The target is odorant binding protein 17 from Tenebrionidae.

Target sequence: MKSTWFFLLLACSLTCALDQEFVDEFLEKMQEFGAQCAEETDATSDDIAELIARKLPPSTHEGKCMIFCMQKKFNMMKENGGIDRAGAIAALKPLQKADPELHQKVLKIFVTCGMRVKPSPDPCDTATELALCGKKEAEAIGLEDALLT

Starting minibinder sequence: SIFRVIRRIVFSLIFLQVRIKKLKKKGGKGDSAEKKELKELLKSLEKEVSSAPELSPSIKKFFKKAIKRLRKELQ

Predicted starting complex, target first:
Amino acid sequence: MKSTWFFLLLACSLTCALDQEFVDEFLEKMQEFGAQCAEETDATSDDIAELIARKLPPSTHEGKCMIFCMQKKFNMMKENGGIDRAGAIAALKPLQKADPELHQKVLKIFVTCGMRVKPSPDPCDTATELALCGKKEAEAIGLEDALLT
Amino acid sequence: SIFRVIRRIVFSLIFLQVRIKKLKKKGGKGDSAEKKELKELLKSLEKEVSSAPELSPSIKKFFKKAIKRLRKELQ
């Protein structure tokens, strides 16, 4: 989700330093959370390859739970499978200063999909539907590649 | 786009980390062909990182460091 912040680049050395620290932290978290989630859900390398290809929905339950785990780690989803609206708003706040137009677009996608997606008894299914909705909404406004999941 | 490139590289690192951990759990040289394949995939990923015009020098440095760690784990 936060990968788009890395590329709001500029020439100033102070801004470059801030972007560099943000980029490093975000990339480290993505790799760390991805590895943790793969272990926690027993996702296989084939499941990960499916995610690399942006093939949604995942063909396995483990792939769906990988999405759920990643959404939790990034504060988009609660442990119980509920959508974490307050968490997502807070997580997007730094983007509001950096790129207000992008922030508005991303927030709208989250709000739209949070209203449309109905919770399922299996939170891994809820997370998958949220990812599918997010991909569709982002595609409509030219941001498909900017979303994490 | 740069986002697609970064996302692909990060998930490729996760993919390789998962396969390397599984290989190490087997504990033997019975999978020497898989070890060779994983080494070639790491080499290919490093080449992709080095040649990606979308990536800043600092992002390239981060990914090269992550690839180096995985190479050491594969040994």
């Amino acid at each position: 989700m936060k990968s788009t912040w890395f590329f709001l680049l500029l020439a100033c050395s102070l801004t470059c330093a801030l972007d560099q620290e943000f980029v490093d932290e975000f990339l480290e978290k993505m790799q760390e959370f991805g590895a943790q989630c793969a272990e926690e859900t027993d996702a296989t390398s084939d499941d990960i390859a499916e995610l690399i290809a942006r093939k949604l929905p995942p063909s396995t339950h483990e792939g769906k739970c990988m999405i759920f785990c990643m959404q939790k780690k990034f504060n988009m989803m609660k442990e119980n499978g509920g959508i974490d609206r307050a968490g997502a708003i807070a997580a997007l706040k730094p983007l509001q200063k950096a790129d207000p137009e992008l922030h508005q677009k991303v927030l709208k996608i989250f709000v739209t999909c949070g209203m449309r997606v109905k919770p399922s008894p299996d939170p891994c299914d809820t997370a998958t539907e949220l990812a599918l909705c997010g991909k569709k909404e982002a595609e409509a406004i030219g941001l498909e590649d900017a979303l994490l999941t | 786009s740069i986002f697609r490139v970064i996302r692909r590289i990060v998930f490729s690192l996760i993919f390789l980390q998962v396969r390397i951990k599984k290989l190490k759990k087997k504990g033997g040289k019975g999978d020497s062909a898989e070890k060779k394949e994983l080494k070639e995939l790491l080499k290919s990923l490093e080449k992709e990182v080095s040649s990606a015009p979308e990536l800043s020098p600092s992002i390239k440095k981060f990914f090269k460091k992550a690839i180096k760690r995985l190479r050491k784990e594969l040994q």

All structures and binding effects described here are computational predictions, not measurements.

## Step 1: F3Y+R8M+F11H

With F3Y+R8M+F11H, predicted binding deteriorates sharply versus the parent, the best design so far. In the parent, binder F3 rests on target D145 and A146, R8 grazes target I52, and F11 packs against target L51 and I52. The variant cannot be placed reliably. A polar histidine may suit those aliphatic residues poorly, but the three effects cannot be separated.

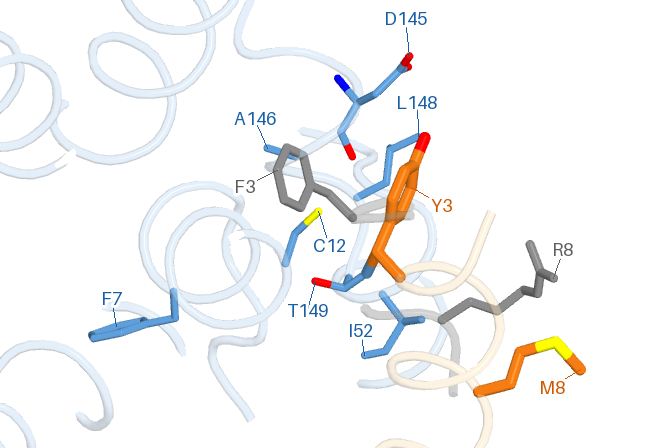
F3Y and R8M near target I52, D145 and A146, with old side chains in gray, new ones in orange and target residues in blue. In every panel, a dashed line is a polar contact in that particular model; a bond that most other predictions lack is treated as absent in the text.

## Step 2: A66S

Set against the parent, A66S is predicted to bind better and is carried forward. Alanine in binder helix 3 only brushes target Q31, whereas serine hydrogen-bonds to it, and binder F62 gains packing on the same glutamine. The hydroxyl plausibly gives the amide a partner while adding little bulk.

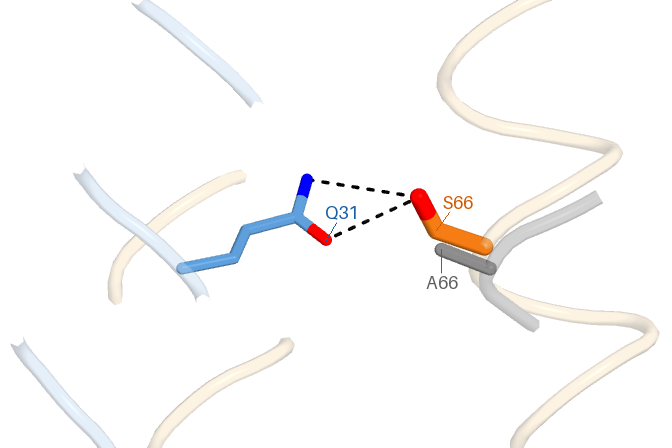
A66S beside target Q31.

## Step 3: S12E

The predicted verdict on S12E is much worse. Binder S12 lightly touches target I52, glutamate keeps no stable contact, and binder R7 loses a hydrogen bond to the target L51 backbone. A larger, charged group may be unwelcome beside this hydrophobic patch.

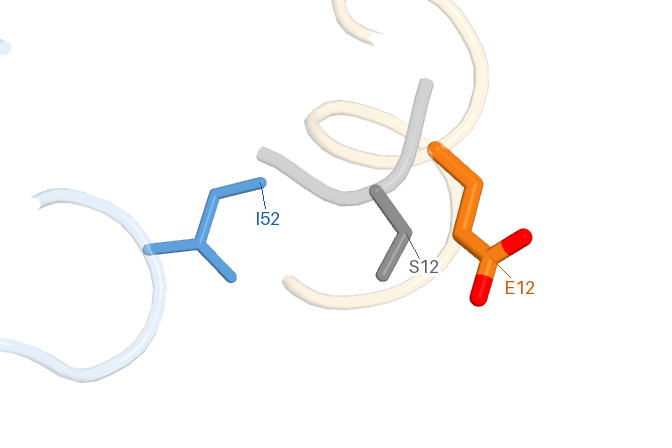
S12E beside target I52.

## Step 4: S1T+F11M+F63T

S1T+F11M+F63T amounts to a predicted setback. Binder position 1 still grazes target D145, and methionine at 11 keeps target L51 and I52 but loses M30. Threonine at 63 trades packing on target L27 for a hydrogen bond to Q31. The pose shifts, bringing binder I6 onto L27 and taking F62 off it, so no single mutation can be blamed.

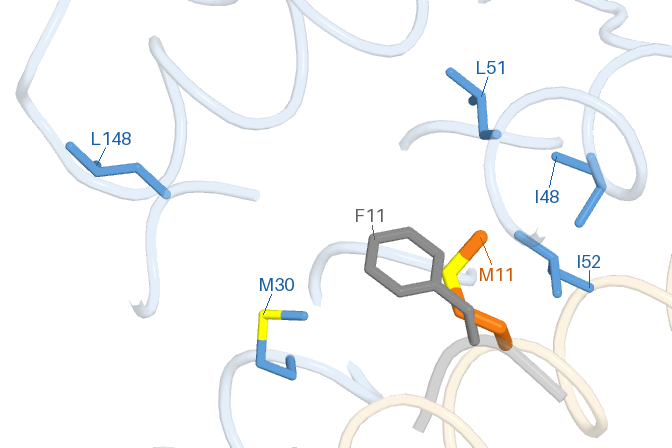
F11M among target M30, L51 and I52.

## Step 5: I14Q+R19L+F62I

I14Q+R19L+F62I greatly weakens predicted binding and leaves the pose uncertain. In the parent, binder I14 lies against target Q31, G34 and I48, R19 against S45, and F62 across L27, E28 and Q31. Making the well-packed I14 polar could be costly, though this mutation is not tested alone.

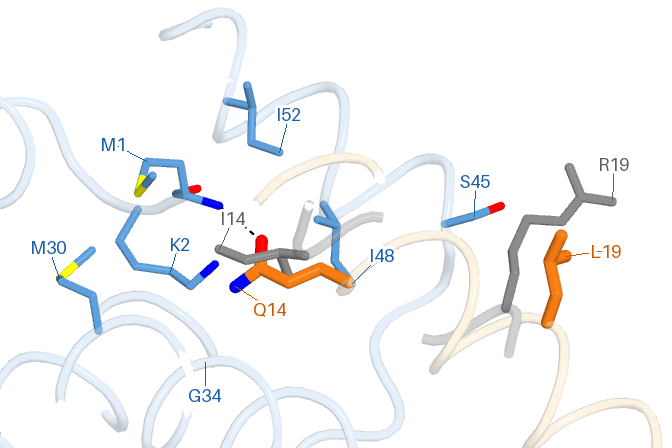
I14Q and R19L near target G34, S45 and I48.

## Step 6: F3K+R7F+V18A

With F3K+R7F+V18A, predicted binding falls steeply, and no dependable pose emerges. The parent's F3 contacts target L102, D145 and A146, its V18 contacts I48, and its R7 hydrogen-bonds to the L51 backbone despite the nearby positive charge of target R54. Phenylalanine cannot donate that bond, and the other mutations remove hydrophobic surface; any of these may contribute.

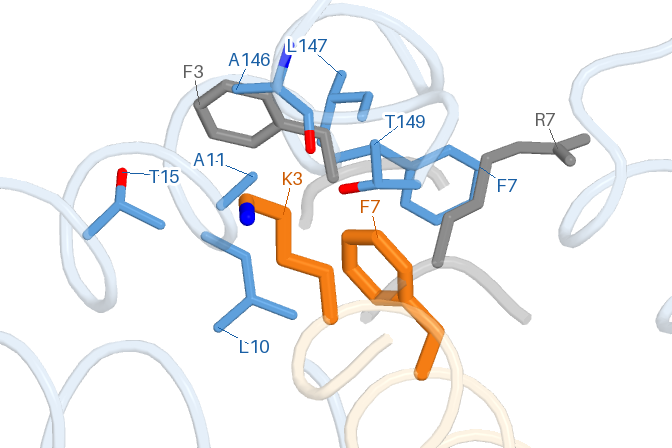
R7F and F3K near target T15, A146 and L147.

## Step 7: K43D

The K43D variant is indistinguishable from the parent in predicted binding and is not retained. Neither residue at this helix 2 position makes lasting contact with the target, which probably explains why the charge reversal is tolerated.

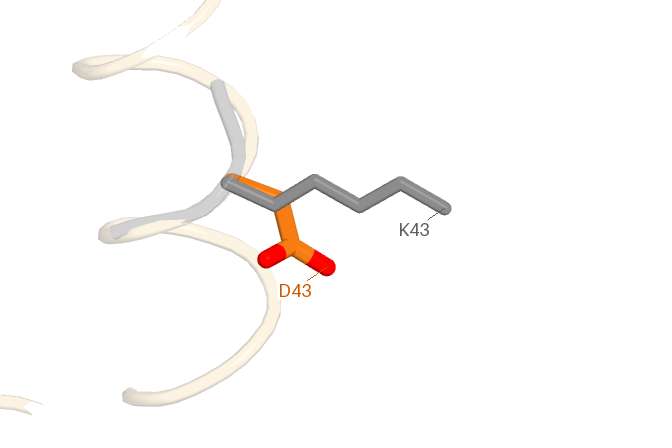
K43D, with no target residue close enough to draw.

## Step 8: F15Y

In a word, F15Y is predicted to be neutral, and the parent stands. Both rings pack on target S45 and A49, so the hydroxyl appears to be accommodated. The bond from binder R7 to target L51 disappears here too, suggesting that its loss alone does not explain step 3.

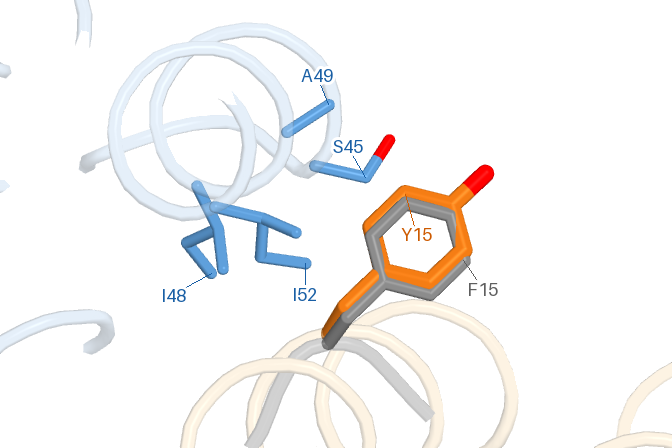
F15Y near target S45, I48 and A49.

## Step 9: I59V+R69N

For I59V+R69N, the prediction is little change, and neither mutation is kept. Binder position 59 switches from target V23 to L27, while asparagine at 69 gives up the salt bridge to target E28. That bridge may be dispensable, or its loss may be offset by new packing of binder R7 on target L148 and F11 on I48.

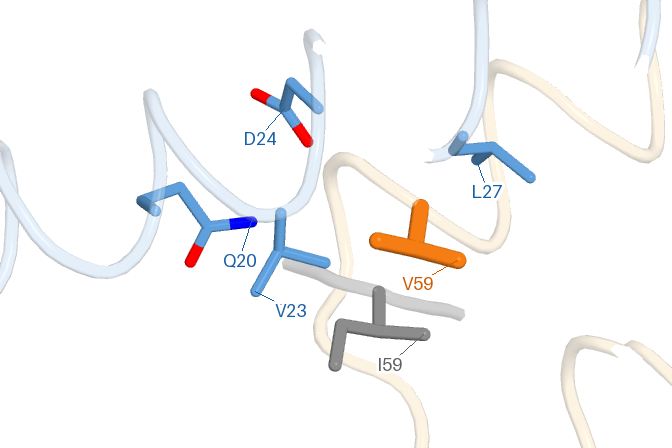
I59V near target V23 and L27.

## Step 10: F3L+F11A

F3L+F11A markedly weakens predicted binding. Leucine at binder position 3 keeps target D145 and reaches L147, but loses L102 and A146. Alanine at 11 retains only target I52, giving up M30 and L51. Both side chains shrink, probably leaving hydrophobic target surface poorly covered.

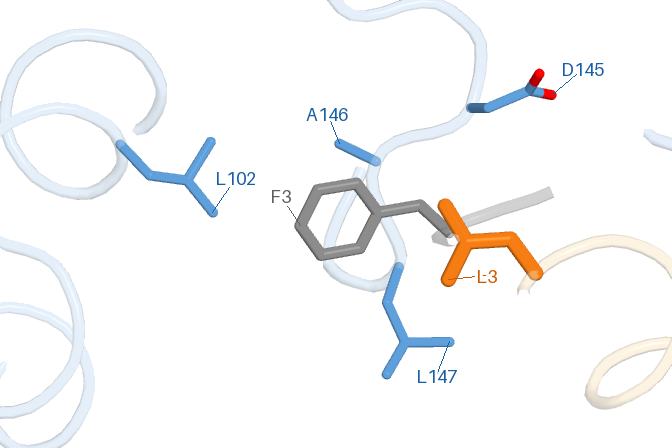
F3L among target L102, D145, A146 and L147.

## Step 11: F62M

With F62M, predicted binding declines versus the parent. Methionine still packs on target L27 and E28 but no longer on Q31. Binder S58 gains a hydrogen bond to target D24, and I59 gains packing on L27, yet these do not compensate. A flat ring may fit this helical surface better than a flexible chain.

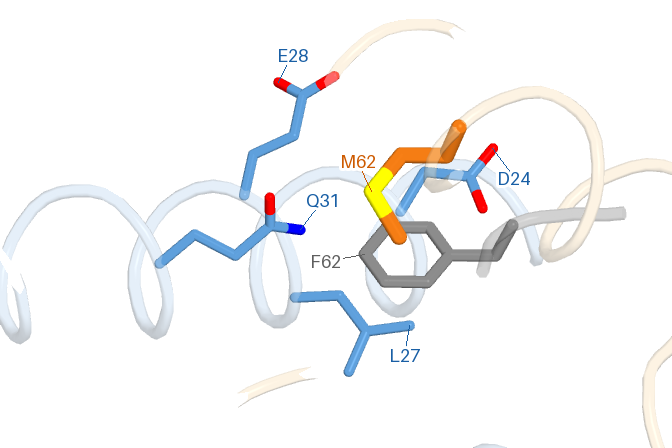
F62M beside target L27, E28 and Q31.

## Step 12: S1T+S12E

Compared with the parent, S1T+S12E is far inferior in predicted binding. Binder T1 sits more closely on target D145, and E12, like serine, only skims target I52. Binder V10 loses target M30, and R7 its bond to L51. Since S12E alone incurs a large penalty, it is the likelier cause.

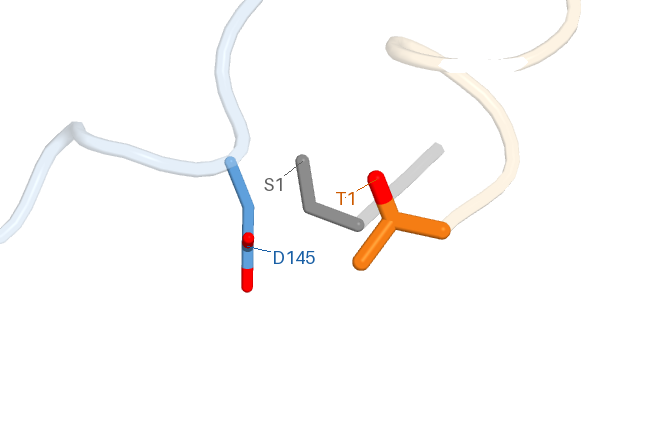
S1T beside target D145.

## Step 13: F3W+Q17N+S66V

The predicted result of F3W+Q17N+S66V is much worse, with no trustworthy pose. Tryptophan enlarges the binder ring lying against target L102, D145 and A146, and asparagine shortens the side chain that reaches target A35. Valine cannot make serine's hydrogen bond to target Q31. Their individual costs remain unresolved.

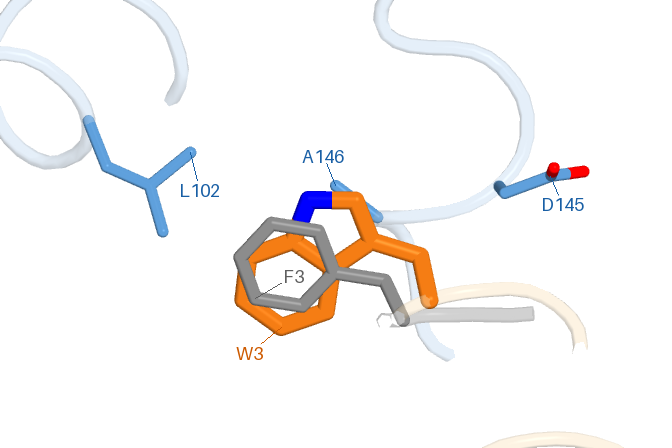
F3W near target L102, D145 and A146, with the variant laid onto the parent's pose.

## Step 14: F11L+F15Y

F11L+F15Y is a predicted improvement and becomes the parent. Leucine at binder position 11 keeps target L51 and I52 and exchanges M30 for L148, while tyrosine at 15 adds target I48 to S45 and A49. Because F15Y alone is neutral, the gain probably comes from F11L or from the pairing. Branched leucine may nest especially well among these aliphatic side chains.

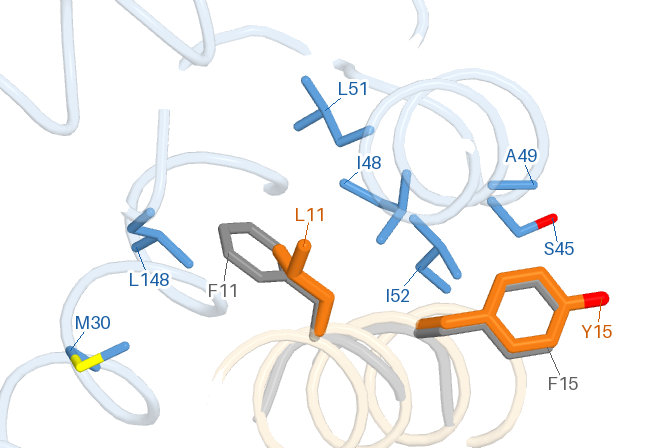
F11L and F15Y near target S45, I48, A49, L51, I52 and L148.

## Step 15: K26S+S58G+F62H

K26S+S58G+F62H improves predicted binding, and all three mutations are carried forward. Binder position 26 stays clear of the target, and G58 grazes target D24 as well as Q20. Histidine at 62 keeps target L27 and E28 and swaps Q31 for D24, while binder Q17 gains a hydrogen bond to Q31. A polar ring may suit this partly acidic surface, though the credit cannot be divided.

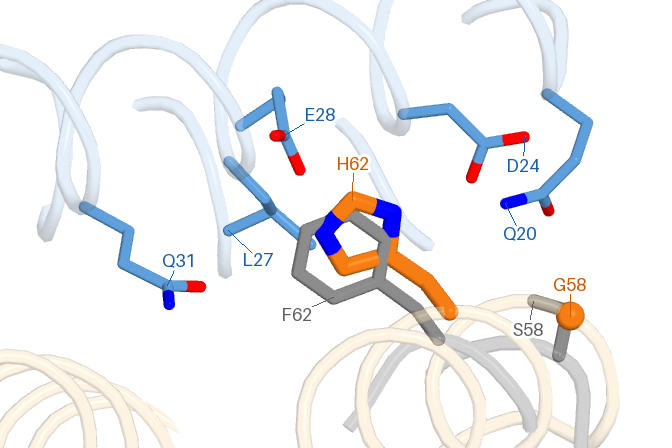
F62H and S58G near target Q20, D24, L27 and E28.

## Step 16: S1R+F3Y

With S1R+F3Y, predicted binding deteriorates severely, and the parent is retained. Binder position 1 moves its faint contact from target D145 to L143. Tyrosine at 3 hydrogen-bonds to target D99 and keeps L102 and A146, but loses D145. Both mutated residues thus leave D145, which may outweigh the new bond.

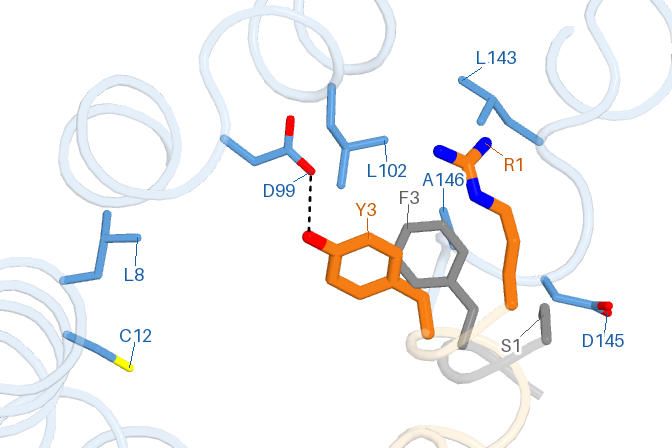
F3Y and S1R near target D99, L102, L143, D145 and A146.

## Final design and target preferences

The best design carries F11L+F15Y+K26S+S58G+F62H+A66S. It has a confidently modelled interface and is predicted to bind far better than the starting minibinder.

Final sequence: SIFRVIRRIVLSLIYLQVRIKKLKKSGGKGDSAEKKELKELLKSLEKEVSSAPELSPGIKKHFKKSIKRLRKELQ

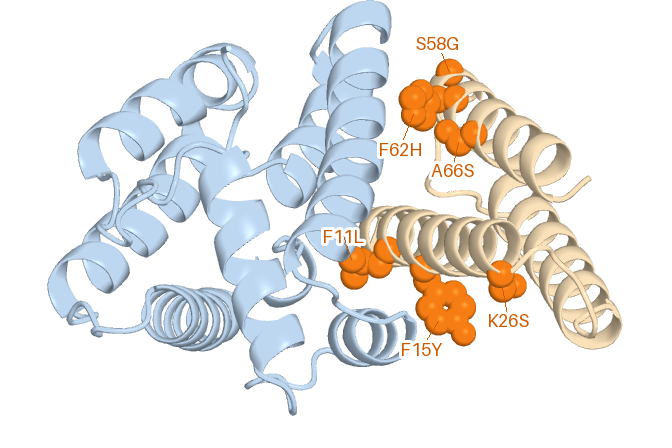
The final complex, with the target in pale blue, the binder in pale orange and side chains that differ from the start as orange spheres.

The predictions favor a hydrophobic face on binder helix 1, with V10 on target M30, L11 on L51, I52 and L148, and I14 and V18 on I48. Position 15 accepts phenylalanine or tyrosine. Phenylalanine appears preferred at position 3, against target L102, D145 and A146: every variant replacing it fares much worse, although each carries other mutations.

Polar contacts flank this core. Binder R4 and K21 form salt bridges with target D145 and E39, and R7 hydrogen-bonds to the target backbone at L51, I52, L147 and L148. Target Q31 pairs with binder Q17 and S66, the small hydroxyl at 66 being beneficial on its own. Elsewhere on helix 3, the predictions favor a ring at 62, histidine or phenylalanine, and hydrophobic residues at 59 and 63 facing target V23 and L27.

The clearest mutations to avoid are S12E and F62M. Evidence from combined mutations also argues against histidine, methionine or alanine at binder position 11, polar residues at 14 and 63, and loss of R7.